# Side-chain requirements for a minibinder against the biotin carrier protein MADF

## The target and its site

The target is the biotin carrier protein MADF from Bacteroidota, or possibly one domain of it, and the binder is a helical miniprotein of 94 residues. All structures and outcomes described here come from computation, and none reflects a measured affinity.

Target sequence: MEKKEGDRLIIDHTSYSTRLSRRFTSRKPYEPPVAGRIQSFIPGTVVELLVKTGDTVKEGDDVVILDAMKMKNRLKSHIEGKVVAVNVSSGDRVAKGAVLVEIA

Starting binder sequence: SEEEEEKLEEQYAELFKVAYAVLAEFFRENGITTQKQFYKNAPEIVNLLAEVIDIFVEKNDGLFSVSDFTYNDLLQFANVALDKYQEELEAEQQ

Predicted starting complex, target first:
Amino acid sequence: MEKKEGDRLIIDHTSYSTRLSRRFTSRKPYEPPVAGRIQSFIPGTVVELLVKTGDTVKEGDDVVILDAMKMKNRLKSHIEGKVVAVNVSSGDRVAKGAVLVEIA
Amino acid sequence: SEEEEEKLEEQYAELFKVAYAVLAEFFRENGITTQKQFYKNAPEIVNLLAEVIDIFVEKNDGLFSVSDFTYNDLLQFANVALDKYQEELEAEQQ
């Protein structure tokens, strides 16, 4: 049923919540991850490296701080393992998809 | 170009504000306050975020699409939201 123009949900988060209730159950689920690559999900600037090659990490451990979205973002390992490569340095500008750290 | 990069960064920042509002409500409703609880619910959280991105792109003529994000991309994005949520909970307990 169409809403009147003046009855539109103009508050962004409220509008999203209403539509998500109708659409959420019909979306195909994303598949779980299959690789030990910690990649930047958006373009940004590397602020700090929190791990080095040889370190052991657990699921949820912070590995890189990235300046993006006008804030500091703590990027995490999604798996337990050993850091086998750190491919970036503090100050580096990275593109979306850049492999920052590799876990094995 | 510099102008295109600035617009994209602004869209990502705007997206995060909306995504945070939706994800924080989900975290609260499901009692998610720790990394362990987050990863236990990761597939559902990731799919919710994917839907938020899809709606955002439609509403805002977005410079990206939901298909540009892998599962791991969405997991990292959602982890940023959990960090903010935890910080806000800690501030409320001051």

The site spans strands and loops of the target, along with part of its N-terminal segment. In the starting model, binder helix 1 lies against target M69, K70 and M71, while helix 3 crosses target F41, N73 and K76. Helix 2 touches the target loop at E59 and G60, then follows the N-terminal segment between target Y16 and Y30.

Each round applies several swaps to the baseline, meaning the best design so far. Swaps always refer to binder residues.

## Helices 2 and 3 and their connecting loop

Round 1 introduces F16->M/A50->S/I55->V/F77->V, which is predicted to impair binding severely. Binder F16 and F77 originally both rest on target M69, and also reach target M71 and F41, respectively. Methionine at 16 loses M71, and valine at 77 loses M69. On helix 2, S50 and V55 give up their predecessors' contacts with the N-terminal segment. Reduced nonpolar packing is a plausible cause, though no single swap can be blamed.

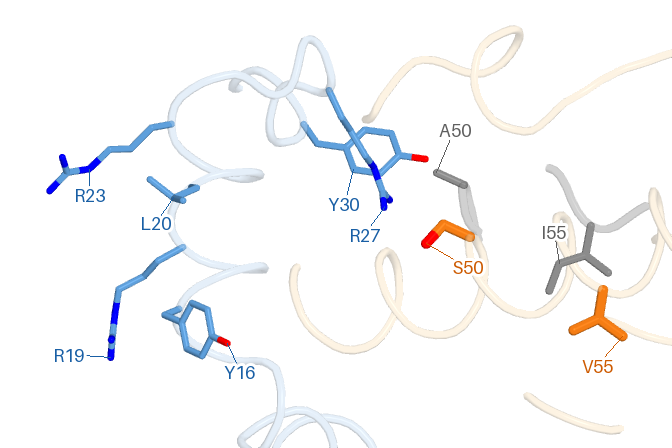
I55->V and A50->S near target Y16, L20, R27 and Y30, with old side chains in gray, new ones in orange and target residues in blue. The close-ups each come from a single predicted structure, whose polar contacts are dashed; a bond that most other predictions lack is treated as absent in the text.

In the simulations of round 2, the Y39->R/V80->Y variant binds far less favorably than the baseline. Arginine at 39 preserves the contact with target E59 and the hydrogen bond to the backbone of target S77, but not the ring's packing against G60 and H78. Tyrosine at 80 leaves target F41 for M71 and K72 while staying on N73, which suggests that it is too large for the space valine fills.

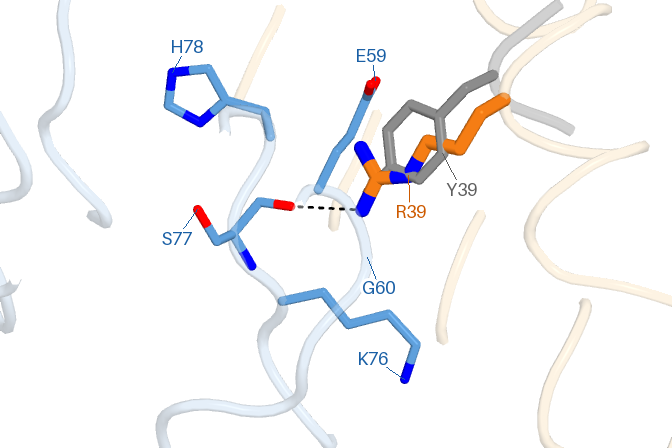
Y39->R beside target E59, G60, S77 and H78.

With F69->M/D73->P in round 3, predicted affinity stays about where it is. Binder F69 had leaned on target K96, and D73 had formed a salt bridge with it. Both replacements touch target F41, with proline also reaching Q39 and the methionine backbone bonding to target Y30. These contacts may compensate for those lost, and the starting design remains the baseline.

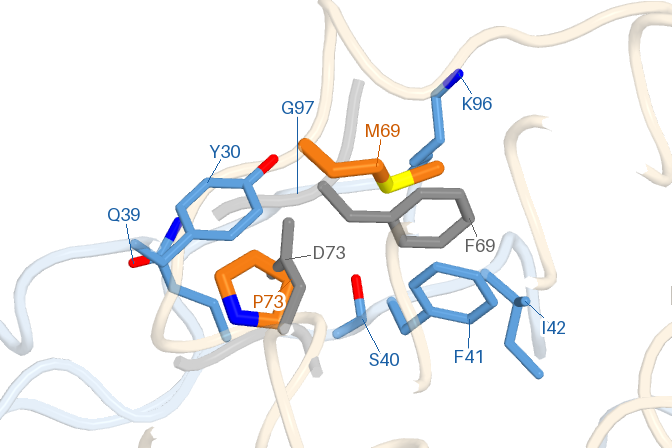
D73->P and F69->M among target Y30, Q39, F41 and K96.

## The target-facing sides of helices 1 and 2

In round 4, E9->D/K59->E improves predicted binding and becomes the baseline. Binder E9 only grazes target M69 and K70, whereas the shorter aspartate hydrogen-bonds to the M69 backbone, and binder E6 gains a salt bridge with target K70. Position 59 lies against target Y16 with either charge. A better polar fit along helix 1 may outweigh losses elsewhere, such as binder N47's bond to target Y30, but the swaps are not tested separately.

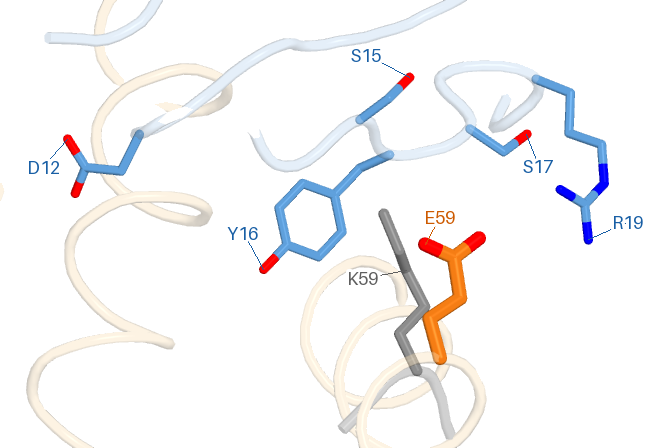
K59->E near target D12, Y16 and R19.

According to the model, D9->L/P43->D/N47->R/Q86->K in round 5 likely has little effect on binding. Leucine at 9 exchanges the backbone hydrogen bond for packing against target P43, and binder E6 loses its salt bridge. Arginine at 47 settles against target R27, while binder positions 43 and 86 remain unengaged. The polar contacts of round 4 thus appear replaceable in this combination.

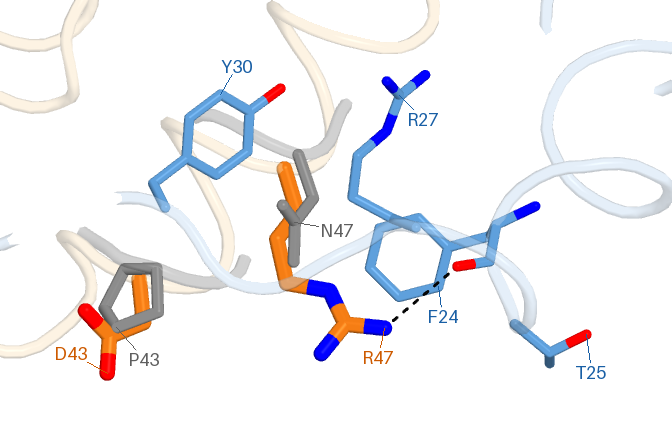
N47->R and P43->D near target F24, R27 and Y30.

When introduced in round 6, V18->S/D54->E leaves computed binding essentially unchanged. Serine gives up valine's packing against target I11 and Y16, while glutamate keeps the salt bridge to target R27 and adds packing against it. Either the contact at 18 contributes little, or the longer acid offsets its loss.

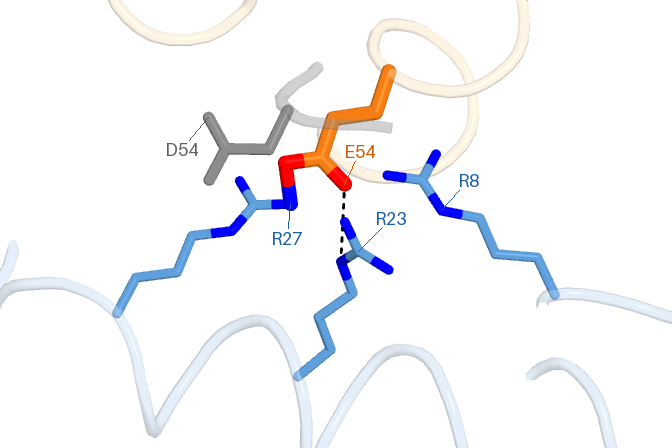
D54->E with target R8, R23 and R27.

Simulated with the target in round 7, the A13->V/E58->Q variant binds much less favorably than the baseline. Binder A13 sits directly against target M69, where a branched side chain might not fit, and glutamine at 58 removes a negative charge near target R19. The model cannot place this variant reliably, so both explanations are conjecture.

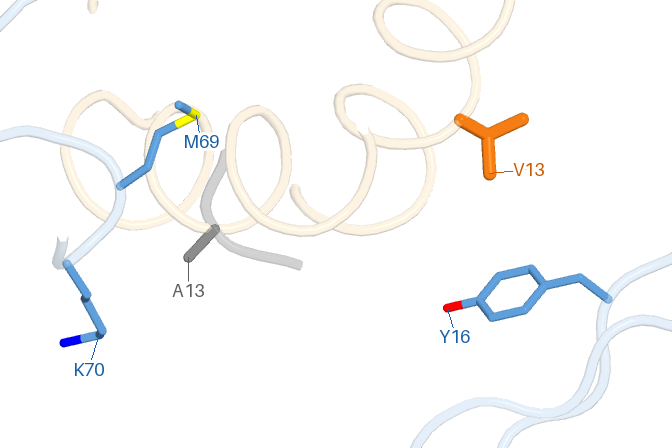
A13->V near target Y16, M69 and K70, with the variant overlaid on the baseline pose.

Given L48->F/E51->R in round 8, affinity is expected to hold steady. Neither side chain at 48 makes a lasting contact, and position 51 moves from target L20 to F24 as its charge reverses. This part of helix 2 seems to have no strong need for an acid at 51.

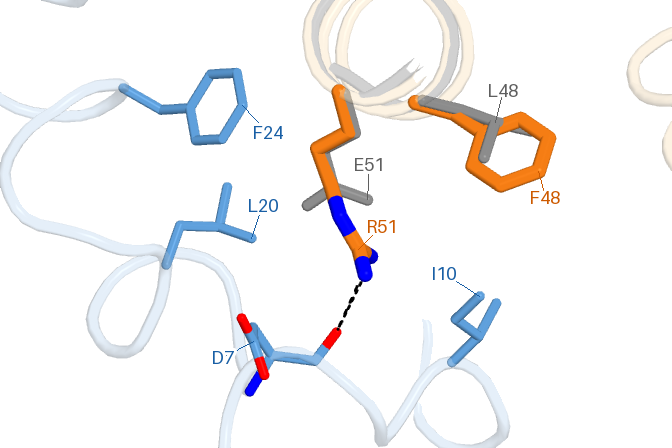
E51->R and L48->F near target L20 and F24, with the old binder overlaid on the new pose.

## Helix 3 and the surrounding charges

In round 9, E5->H/Y20->F/I55->L/V80->T greatly weakens modelled binding. Histidine at 5 replaces a salt bridge to target R93 with a hydrogen bond and packing, and leucine at 55 loses target L20. Threonine resembles valine in shape but carries a hydroxyl, and it leaves target F41 and N73 for M71, perhaps because a polar group suits the phenyl ring poorly. Binder position 20 stays off the interface. A new salt bridge from binder D9 to target K70 does not rescue the variant.

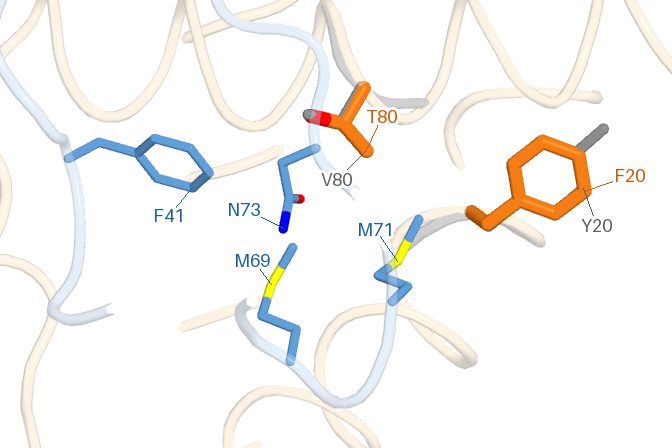
V80->T and Y20->F with target F41, M69, M71 and N73, the old binder superimposed on the new pose.

The model indicates that D9->I/Y39->R/F77->Y/E87->M, in round 10, likely diminishes binding by a wide margin. Arginine at 39 now forms a salt bridge with target E59 but again loses G60, and isoleucine at 9 forfeits the bond to the target M69 backbone. Tyrosine at 77 keeps the packing against target F41 and M69, although burying its hydroxyl could be costly. Position 87 has no stable partner before or after.

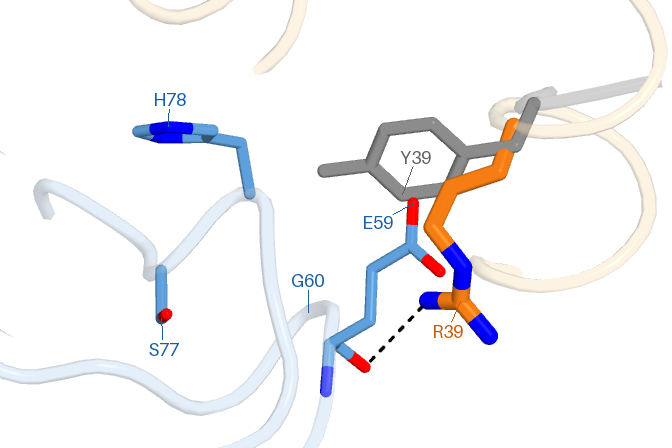
Y39->R with target E59, G60, S77 and H78.

Placed in the binder in round 11, E5->D/D9->I/Y20->F/D54->Q is predicted to impair binding. Aspartate at 5 keeps the charge but apparently lacks the reach to engage target R93, and neutral Q54 loses the salt bridge to target R27. Isoleucine at 9 rests on target K70 instead of bonding to the neighboring backbone. Although binder D9's neighbor E10 takes over from E6 as the partner of target K70, the net loss of polar contacts may explain the decline.

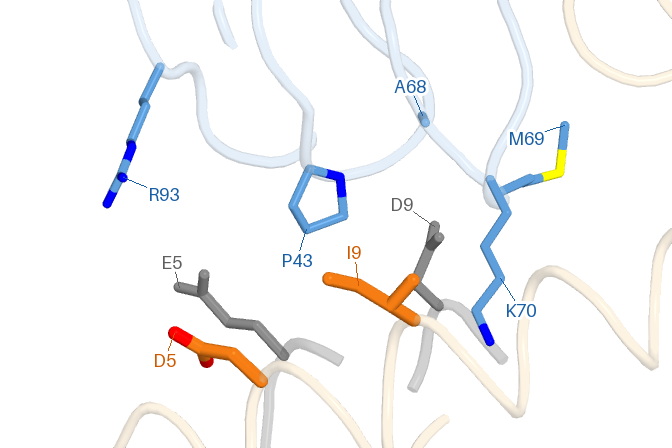
D9->I and E5->D beside target M69, K70 and R93.

The K17->L/A21->L/E51->N/E58->D variant of round 12 binds about as favorably as the baseline in simulation. Positions 17 and 21 surrender only marginal contacts near the target's N terminus. Position 51 again shifts from target L20 to F24, and D58, still acidic, pairs with target R23.

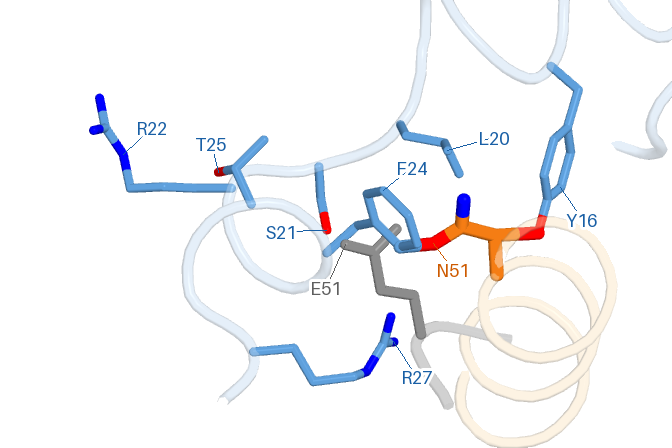
E51->N near target L20, F24 and R27.

With F69->H/V80->S in round 13, predicted affinity falls sharply. Histidine only brushes target K96, against which phenylalanine had packed. Serine hydrogen-bonds to target N73 but leaves F41, again suggesting that position 80 needs a compact nonpolar group, although the swap at 69 may share responsibility.

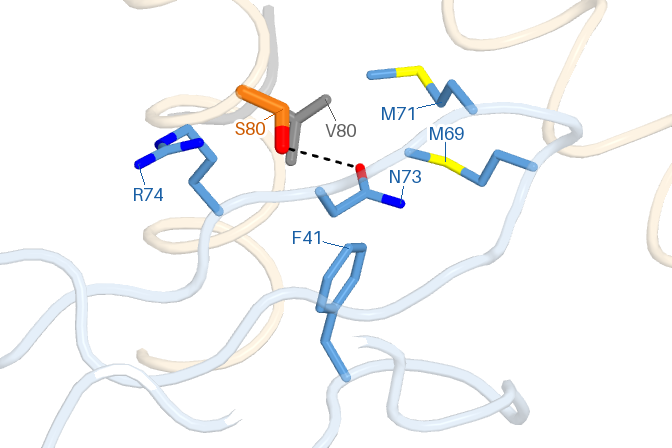
V80->S among target F41, M71 and N73.

In round 14, A50->V/D68->H/F69->Y/Y71->A weakens computed binding. Positions 68 and 69 keep their contacts with target K96, the former through its backbone. Alanine at 71, however, loses the ring's packing against target Y30 and P33, and valine at 50 loses target R27. The binder also shifts on the target, so the cause need not be local.

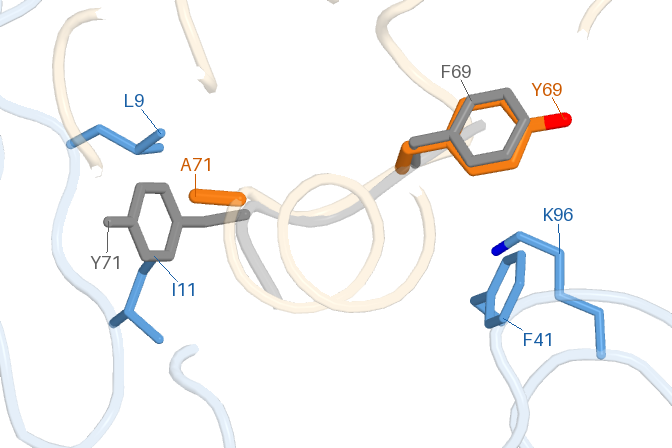
Y71->A and F69->Y with target L9, I11, F41 and K96, the old binder laid over the new pose.

## Along the target's N-terminal segment

By the model's account, E29->D/L48->F in round 15 likely makes no appreciable difference to binding. Binder position 29 stays clear of the target with either acid. Phenylalanine at 48 now reaches target L20, unlike in round 8, but binder V18 loses target I11 and no net benefit appears.

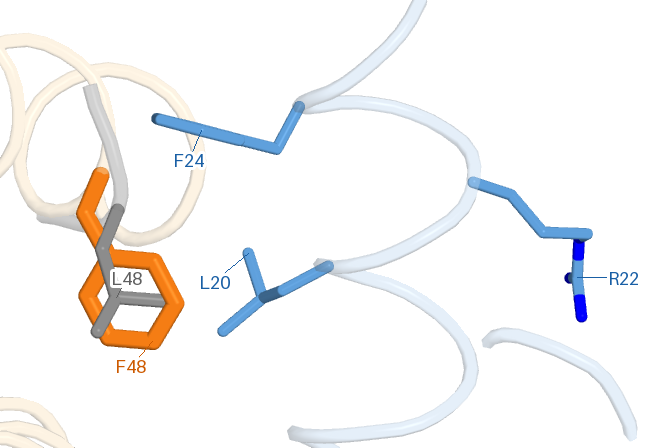
L48->F beside target L20, R22 and F24.

Introducing A21->P/P43->D/N47->S/D54->E in round 16 has no clear effect on predicted binding. Proline at 21 is tolerated despite its tendency to disturb helices, and binder D43 and S47 only skim target R27. Glutamate at 54 makes no salt bridge this time, which suggests that the pairing with target R27 is dispensable here.

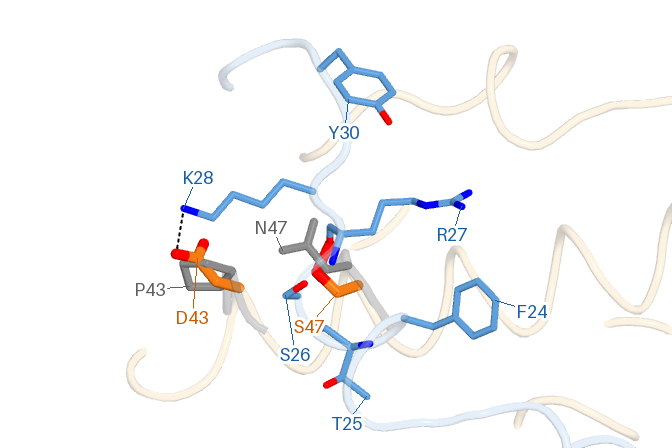
N47->S and P43->D near target F24, R27 and Y30.

In the simulated complex of round 17, the E44->R/E58->M variant binds far less favorably than the baseline. Binder E44 forms a salt bridge with target R22, so arginine would turn attraction into repulsion. Methionine removes the charge at 58, as glutamine did in round 7. No dependable pose emerges against which to check either explanation.

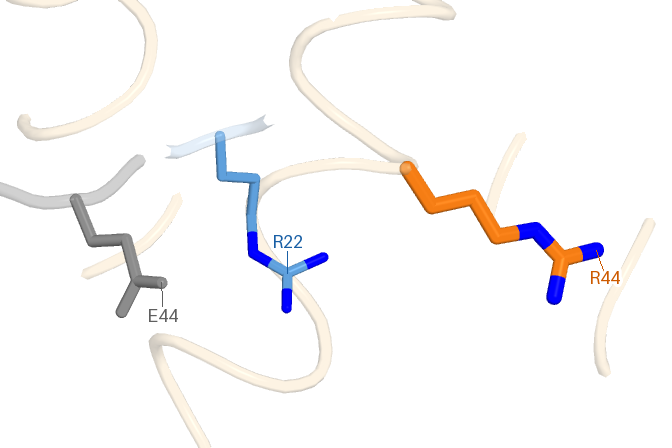
E44->R beside target R22, with the variant superimposed on the baseline pose.

With E10->D/N47->S/D54->E/N72->L in round 18, affinity is predicted to increase, and the variant becomes the baseline. Aspartate at 10 turns a glancing contact with target K70 into a salt bridge. Leucine at 72 lies against target H78, whereas asparagine had touched target P33. The pose shifts, leaving binder V18, S47 and E54 without steady contacts on the N-terminal segment. Because N47->S and D54->E also occur in the neutral round 16, the swaps at 10 and 72 are the likelier contributors, though neither is isolated.

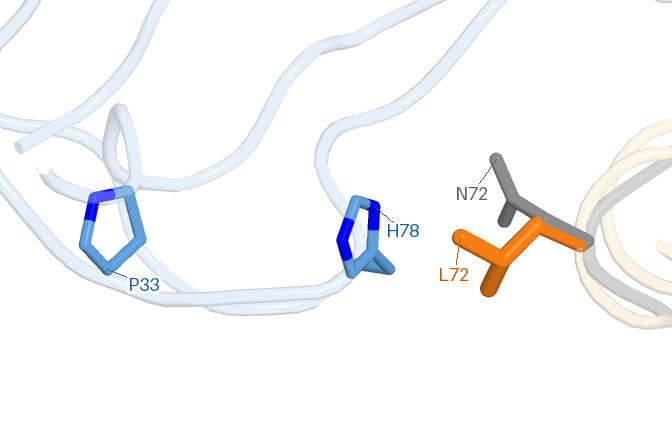
N72->L with target P33 and H78.

## The interface as a whole

The best design overall is that of round 18. It carries E9->D/K59->E together with E10->D/N47->S/D54->E/N72->L, has a confidently modelled interface, and is predicted to bind better than the start.

Final binder sequence: SEEEEEKLDDQYAELFKVAYAVLAEFFRENGITTQKQFYKNAPEIVSLLAEVIEIFVEENDGLFSVSDFTYLDLLQFANVALDKYQEELEAEQQ

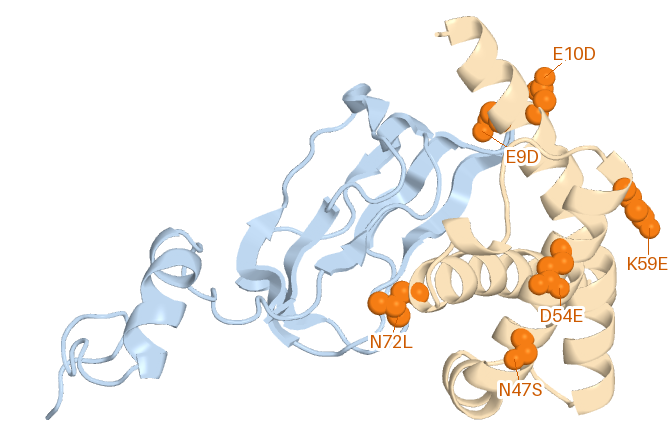
The final complex, with the target in pale blue, the binder in pale orange and side chains that differ from the start as orange spheres.

The predictions favor a nonpolar center over target F41, M69 and M71, built from aromatic binder residues Y12, F16 and F77, a small A13 and a compact V80. Around it, binder Y39 covers target E59, G60 and H78, and L72 also meets H78. Binder Q76 bonds to the backbone of target K76, while binder D68 and F69 engage target K96.

At the rim, the predictions favor acids facing the target's basic residues: binder E5 for R93, E6 and D10 for K70, D83 for K76 and, less strictly, D73 for K96. Binder D9 adds a hydrogen bond to the target M69 backbone. Both improving rounds shorten a glutamate to aspartate beside this loop, whereas the best design keeps no steady contact with the N-terminal segment.

The changes to avoid are inferred from combined swaps. They include bulky or polar residues at 80, arginine at 39, replacement of the phenylalanines at 16 and 77, a larger residue at 13, and loss of glutamate at 5. Variants that alter 50, 55 or 71, or remove the acid at 44 or 58, also fare poorly in the model, even though these positions lie outside the final interface.